The starting design was an antibody Fv modelled against a DinB-like domain-containing protein from Bacteroidota, lying across a mostly helical surface.

Target sequence: MNKNEIITNLNTEHSAFWDTAIHLPNVNLSINGKWSVTQNVEHINIALSRVNNYLALPKSTIKSNFGLSERASTSNETVIKMFKNALKNGAKAMGLFIPELDLNANIDVLVNQGKGLLEELISNLQNWSEEEFEIYNCPHPVLGKFTVREILYFTIYHVQHHNETIKKMM

Starting design: VH: QVQLVQSGAEVKKPGSSVKVSCKTSGGNIDRVYINWVRQAPGQGPEWMGRVYLSHGFKNYAQKFQGRITITADKSTSTAYMELSSLTSEDTAIYYCARVDHVNSAHAFQYWGQGTLVTVSS VL: QSVLTQPPSASGTPGQRVTISCSGSSSKSGGQLINWYQHLPGTAPKLLMSSDNTRASGVPARFSGSKSGTSASLAISGLRSEDEADYYCASFDLSSLTSVFGGGTKLTVL

A model of the two together, with the target as the first chain:
Amino acid sequence: MNKNEIITNLNTEHSAFWDTAIHLPNVNLSINGKWSVTQNVEHINIALSRVNNYLALPKSTIKSNFGLSERASTSNETVIKMFKNALKNGAKAMGLFIPELDLNANIDVLVNQGKGLLEELISNLQNWSEEEFEIYNCPHPVLGKFTVREILYFTIYHVQHHNETIKKMM
Amino acid sequence: QVQLVQSGAEVKKPGSSVKVSCKTSGGNIDRVYINWVRQAPGQGPEWMGRVYLSHGFKNYAQKFQGRITITADKSTSTAYMELSSLTSEDTAIYYCARVDHVNSAHAFQYWGQGTLVTVSS
Amino acid sequence: QSVLTQPPSASGTPGQRVTISCSGSSSKSGGQLINWYQHLPGTAPKLLMSSDNTRASGVPARFSGSKSGTSASLAISGLRSEDEADYYCASFDLSSLTSVFGGGTKLTVL
């Protein structure tokens, strides 16, 4: 996918997730250690914020801290397969990506935060060329080193995955 | 010019909570984080958390998870930090600081005047 | 989460050059850019340097910053009695989305 296609899919898939989330009942309910609806939304917000803080870094800083890619980006389908395989092998969110359970969380507030974070992400992409998507490494905490293009493919699928997760709570 | 004005000093008993306000003005306030930093006597600054003023997304330092709540009210350009289950170790000056969201260094150029919170029995 | 280590104290005489170090310890994806603050008791910390070596507005040219590998340095040339203060390095840790301060260096002007 090129930059415009990536932006379109980011908007479409996050909008679908938020629409699902605001229409579910009992959004703060956590059963058998599984995340609540509001925890899933907060988790996506944390993921978007990390991508934003990465994209705002100077390219020279990215090079010195994370290096340059030694390969071309893989396909969107391959990134999806990598994530699905990690989940089958028991990969779980760790550290900052684990959302707090808050029995008083407001789903509309969390969705509005997500909308703002996605707007920020799309704005940050204005400073990134198609070529730069291939050049720079962005580390993924579970999946290892990705190119920036591959992180964006992951970001699109990640919200789809959590949308399917919360749909099971219907 | 950018300003941050904090609420006044507070004296609290152990086990209670404190809520400090930080009102900001000047410059472009649409895309800023308000950070909270405290400094206890004889100790260095300690970052507590931040909130995005316009939509309220927040991050907390792990040490304060479960005791801290940071909120934002865009309509009054005010951030709030609430710390619960206070002990004498929470006696400190609490500062807010403002950073533009695109500041890649996250450098705290603009600070509030500080709010002294004293926790004593 | 990143840890920033500073010497607890430094000293110099007026006119000397003093260097204060700041080293990262553990996270390969942690603190990328180092900021420096001057702190006087009863006041908010003052930003001196951002992004390793960029002086903040209004800071004298005798303050400078540098970074090599995991180690950053603040240098103060032409030391003055008013430079007696606590100095803190800080960074943002992308892996945790948190800011962190070093333990600080108390500078004494003899």

All structures and binding effects described here were inferred by computation, not observed. Binder residues are marked HC (heavy chain) or LC (light chain), and unmarked residues belong to the target. Numbering is sequential along each chain.

In CDR-H2, HC His55 and HC Phe57 rested against Gln113 and Leu117, with the latter also covering Asn45, Ile46 and Ser49. CDR-H3 reached Asn53, Leu57 and Glu120, while CDR-L3 lay along Ser49, Arg50, Asn53, Tyr54 and Phe66. Each mutant was made from, and compared with, the best design so far, called the reference.

The HC Y52W mutant's engagement with the target likely intensified. The CDR-H2 tyrosine had only grazed Glu120, whereas tryptophan settled against Gly116 and Leu117. Glycine leaves an open patch on a helix, which the broad indole ring probably covered better. This mutant became the reference.

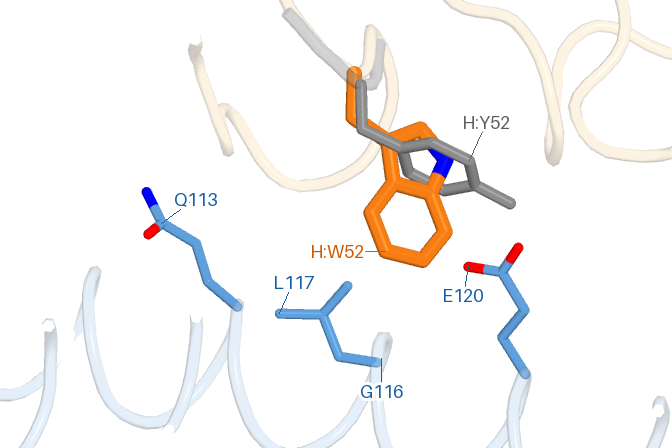
HC Y52W near Gln113, Gly116, Leu117 and Glu120, with the old side chain gray, the new one orange and target residues blue. Only one of the repeated predictions is pictured each time, with dashes for its possible hydrogen bonds; a bond that most other predictions lack is treated as absent in the text.

Together, HC D30S and HC H101L favored predicted binding. HC position 30, in CDR-H1, made no lasting contact with either side chain. In CDR-H3, histidine had leaned on Glu120, but leucine lay against Asn53 and Ala56, whose methyl group suits a nonpolar partner. HC Arg31 took up Glu120, HC Arg50 hydrogen-bonded to Asn53, and HC Asn103 paired backbones with Ala56. Both mutations were carried forward, their separate contributions unresolved.

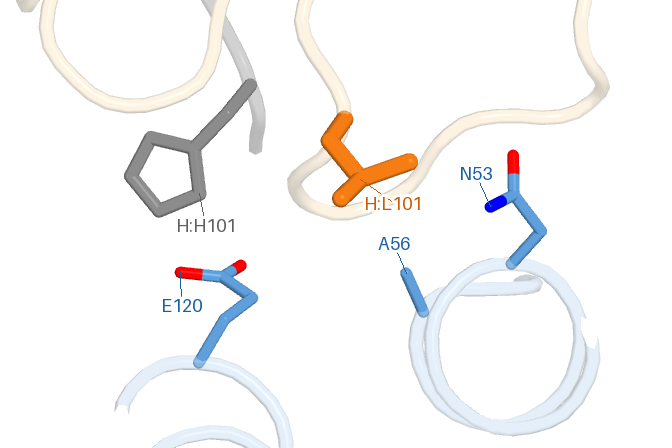
HC H101L with Asn53, Ala56 and Glu120.

With HC S104R and LC D93E, the binder likely ranked far below the reference. The CDR-H3 serine had made a backbone hydrogen bond with Ala56; arginine found no stable partner, and the binder adopted a different pose. LC position 93 had no steady contact before or after, and neither mutation could be blamed alone.

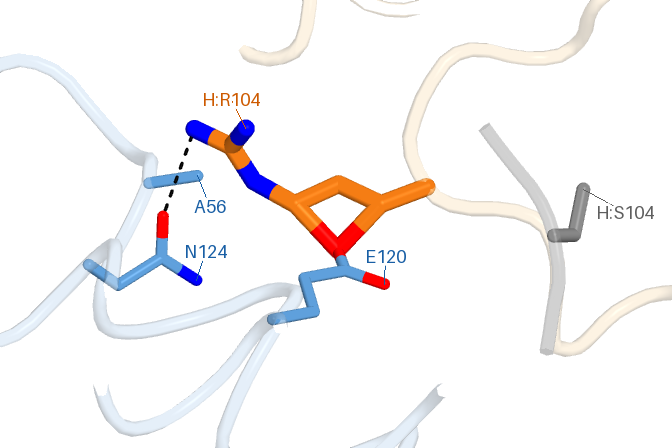
HC S104R with Ala56, Glu120 and Asn124, the old binder laid onto the new pose.

The form carrying LC G31Y and LC L94F was predicted to grip the target much less tightly. In CDR-L1, tyrosine met Phe66, which glycine had hardly reached. In CDR-L3, phenylalanine kept leucine's contacts with Asn53 and Phe66, exchanged Tyr54 for Leu57, and bonded through its backbone to Arg50. However, HC Leu101 left Ala56 and HC His106 lost its bond to the Asn53 backbone, suggesting that the added bulk displaced CDR-H3.

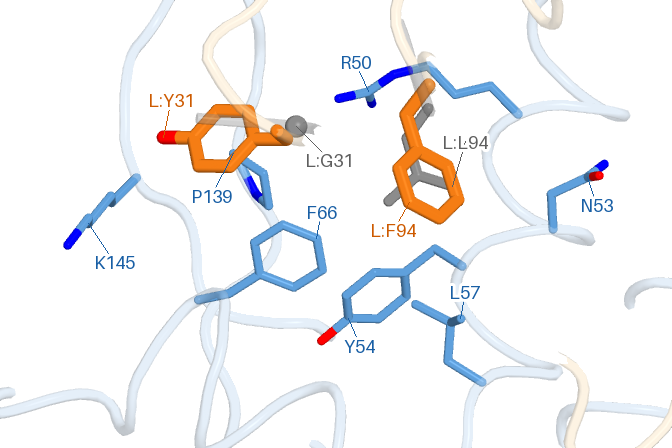
LC L94F and LC G31Y with Arg50, Asn53, Tyr54, Leu57, Phe66, Pro139 and Lys145.

It seemed that HC W52Y and HC L101H, placed in the reference, were strongly unfavorable to predicted binding. These reversions gave up the packing on Gly116, Leu117, Asn53 and Ala56, leaving both side chains at Glu120. Since HC Ser30 remained, it evidently could not sustain the earlier gains by itself.

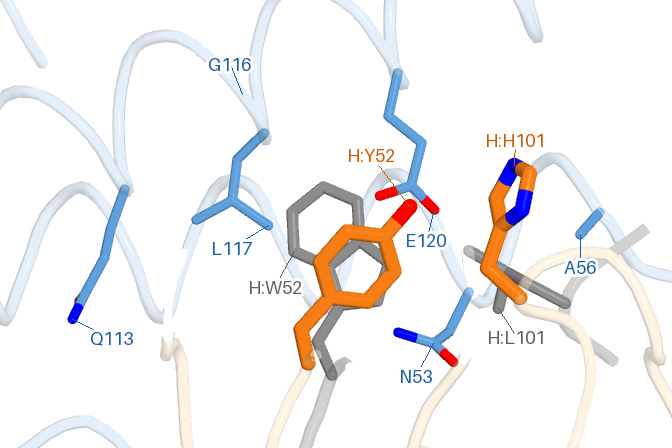
HC L101H and HC W52Y with Asn53, Ala56, Gln113, Gly116, Leu117 and Glu120.

Engagement likely faded sharply in the mutant with HC W52F and HC S104W. The smaller phenylalanine retained Glu120 but no longer covered Gly116 and Leu117. The new tryptophan lay on Ala56 and Leu57, but serine's backbone bond to Ala56 disappeared, as did that of HC Asn103, and HC Leu101 lost its packing. Either mutation might have been costly.

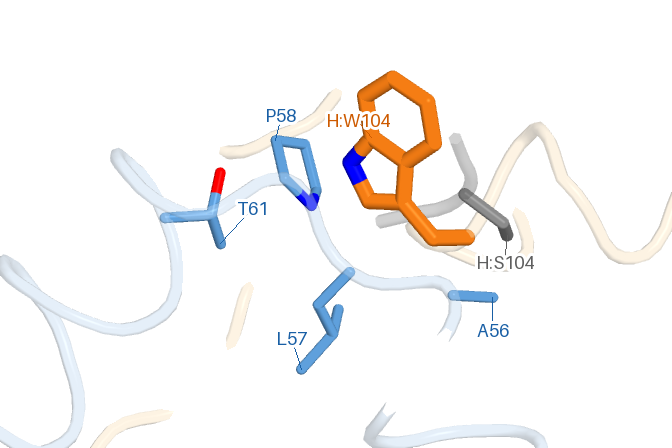
HC S104W with Ala56, Leu57, Pro58 and Thr61.

HC L101W, within the binding region, strongly disfavored predicted binding. Leucine had fitted against Asn53 and Ala56, but with tryptophan no reliable pose emerged. The indole may have been too large, although there were no dependable contacts to confirm this.

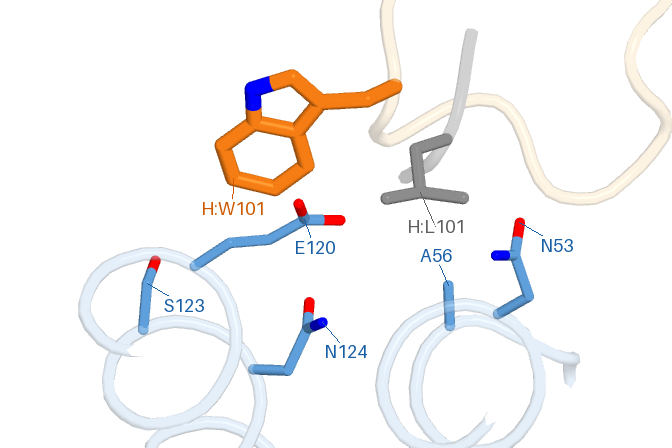
HC L101W with Asn53, Ala56, Glu120, Ser123 and Asn124.

With LC S51I and LC F92Y, the binder was expected to fall far below the reference. In CDR-L2, isoleucine touched Thr61 but lacked serine's backbone bond to Asn65. In CDR-L3, tyrosine stayed against Asn53 and added a hydrogen bond to it, while HC Arg50 lost its own and HC Leu101 came away from Asn53 and Ala56. The hydroxyl may have competed for Asn53, though its effect was not isolated.

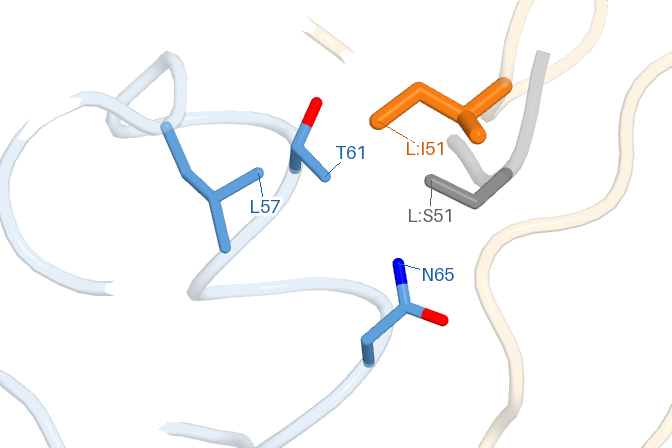
LC S51I with Leu57, Thr61 and Asn65.

The LC S95F form was predicted to grip the target more tightly. This CDR-L3 serine had merely brushed Arg50, Phe97 and Pro141. Phenylalanine lay against Pro139, His140 and Pro141, and its backbone hydrogen-bonded to Arg50. Proline and histidine rings are good partners for an aromatic face, so the mutation probably exploited an underused surface at the edge of the site. This mutant became the reference.

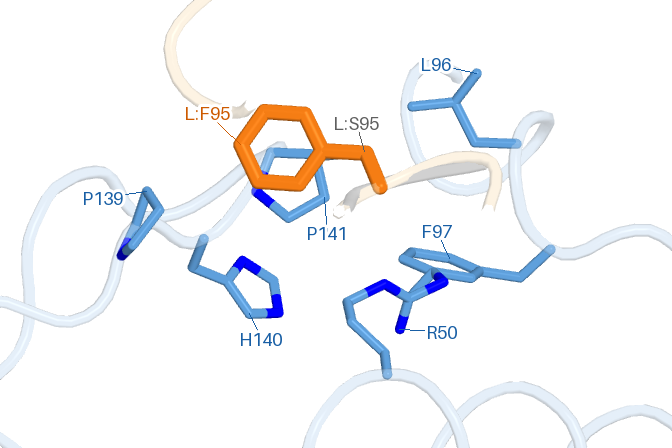
LC S95F with Arg50, Leu96, Phe97, Pro139, His140 and Pro141.

HC F57Y combined with HC L101E appeared highly unfavorable to modelled binding. Tyrosine kept Asn45 and Ser49 but traded Ile46 for Gln113 and Leu117. Glutamate held none of leucine's contacts, and HC Arg50 shifted from Asn53 to Ser49. A carboxylate plausibly suited the Ala56 patch poorly, but the tyrosine could also have contributed.

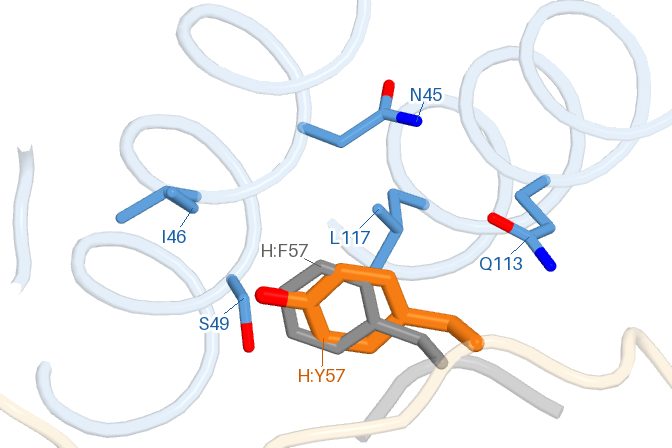
HC F57Y with Asn45, Ile46, Ser49, Gln113 and Leu117.

The LC L97V mutant's engagement likely weakened greatly. Leucine in CDR-L3 had spanned Ser49, Arg50 and Asn53, whereas valine reached only Arg50. HC Arg50 again moved from Asn53 to Ser49, and hydrogen bonds to Ser123 and Glu100 were lost. Removing one carbon apparently loosened packing that supported the wider interface.

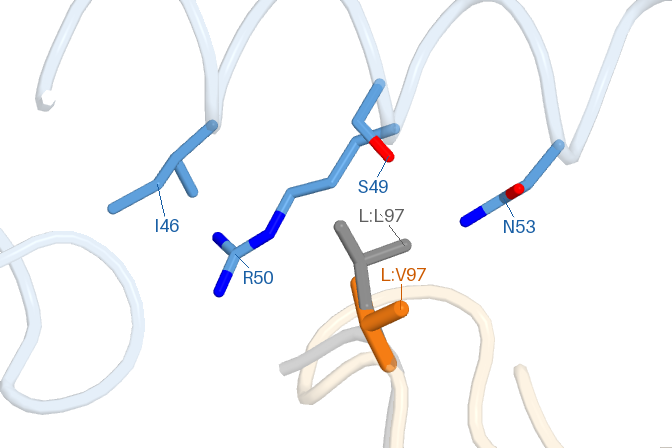
LC L97V with Ile46, Ser49, Arg50 and Asn53.

HC S104W, on its own, was computed to disfavor binding heavily. Tryptophan covered Ala56, Leu57 and Pro58 and bonded to the Ala56 backbone, replacing serine's backbone pairing. Yet HC Arg50 and HC Leu101 both lost Asn53. As with arginine here, a large side chain seemed to disturb the seating of the binder, which new local contacts did not offset.

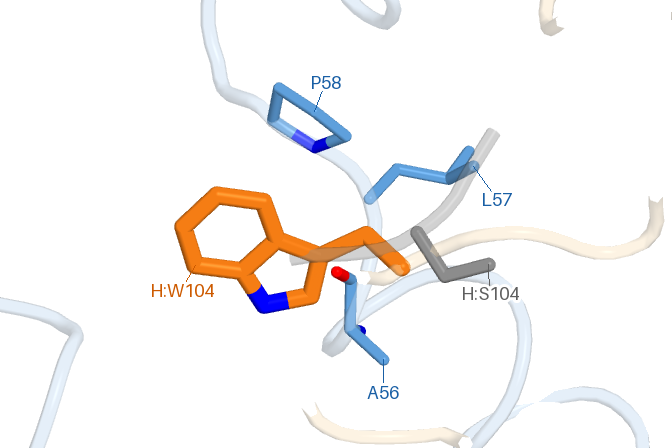
HC S104W with Ala56, Leu57 and Pro58.

With LC D52N, the binder likely ranked alongside the reference. The CDR-L2 aspartate had bonded to Ser60 and touched Thr61; asparagine bonded to Asn65 instead, while LC Ser51 switched from Asn65 to Thr61. This polar edge seemed to accept either arrangement, and the reference was retained.

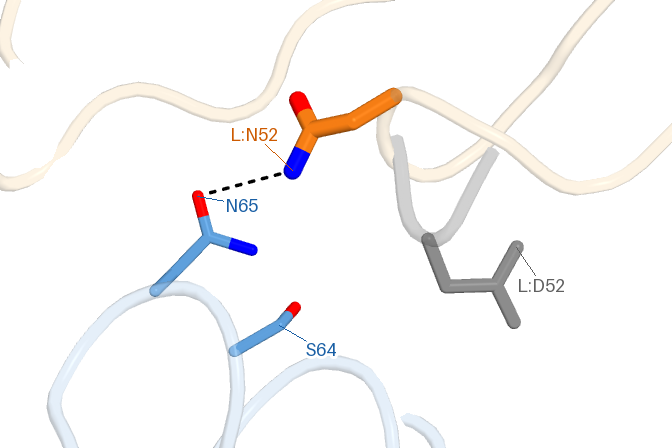
LC D52N with Ser64 and Asn65, the old binder laid onto the new pose.

The LC L94P form was expected to hold the target far less tightly. Leucine had nestled against Asn53, Tyr54 and Phe66, but the proline mutant yielded no trustworthy pose. Proline has less reach and constrains the backbone, either of which might have upset CDR-L3.

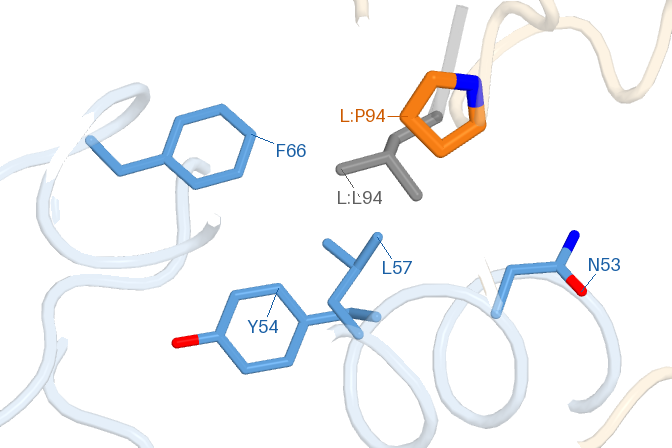
LC L94P with Asn53, Tyr54, Leu57 and Phe66.

The best design overall carried HC D30S, HC Y52W, HC H101L and LC S95F. It was predicted to bind far better than the start, with a confidently modelled interface.

Final design: VH: QVQLVQSGAEVKKPGSSVKVSCKTSGGNISRVYINWVRQAPGQGPEWMGRVWLSHGFKNYAQKFQGRITITADKSTSTAYMELSSLTSEDTAIYYCARVDLVNSAHAFQYWGQGTLVTVSS VL: QSVLTQPPSASGTPGQRVTISCSGSSSKSGGQLINWYQHLPGTAPKLLMSSDNTRASGVPARFSGSKSGTSASLAISGLRSEDEADYYCASFDLFSLTSVFGGGTKLTVL

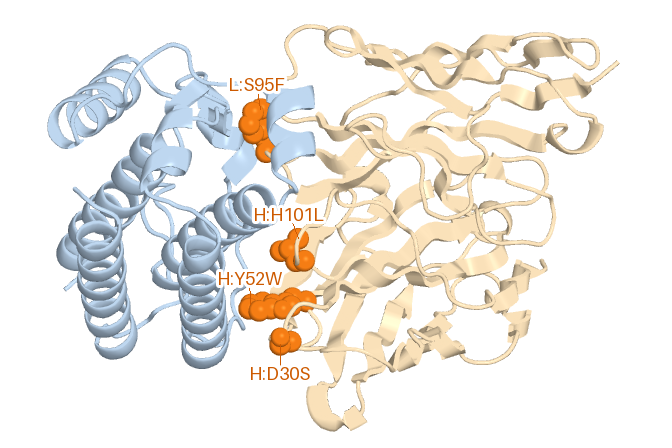
The whole final complex, with the target pale blue, the binder pale orange and side chains that differ from the start as orange spheres.

The predictions favored a close fit around Asn53, made by leucines at HC 101, LC 94 and LC 97, phenylalanine at LC 92, and hydrogen bonds from HC Arg50 and HC His106. On the flanks they favored large aromatics: tryptophan at HC 52 over Gly116 and Leu117, and phenylalanine at LC 95 against Pro139 to Pro141. A small serine at HC 104 suited the backbone pairing with Ala56, HC Arg31 supplied a salt bridge to Glu120, and LC 52 accepted aspartate or asparagine. The predictions argued against bulk at HC 101 or HC 104, shortening at LC 97 and proline at LC 94. Less certainly, because these came in paired mutations, they also discouraged charge at HC 101, smaller rings at HC 52 and added bulk at LC 94. New contacts generally did not pay when they cost the existing hold on Asn53 and Ala56.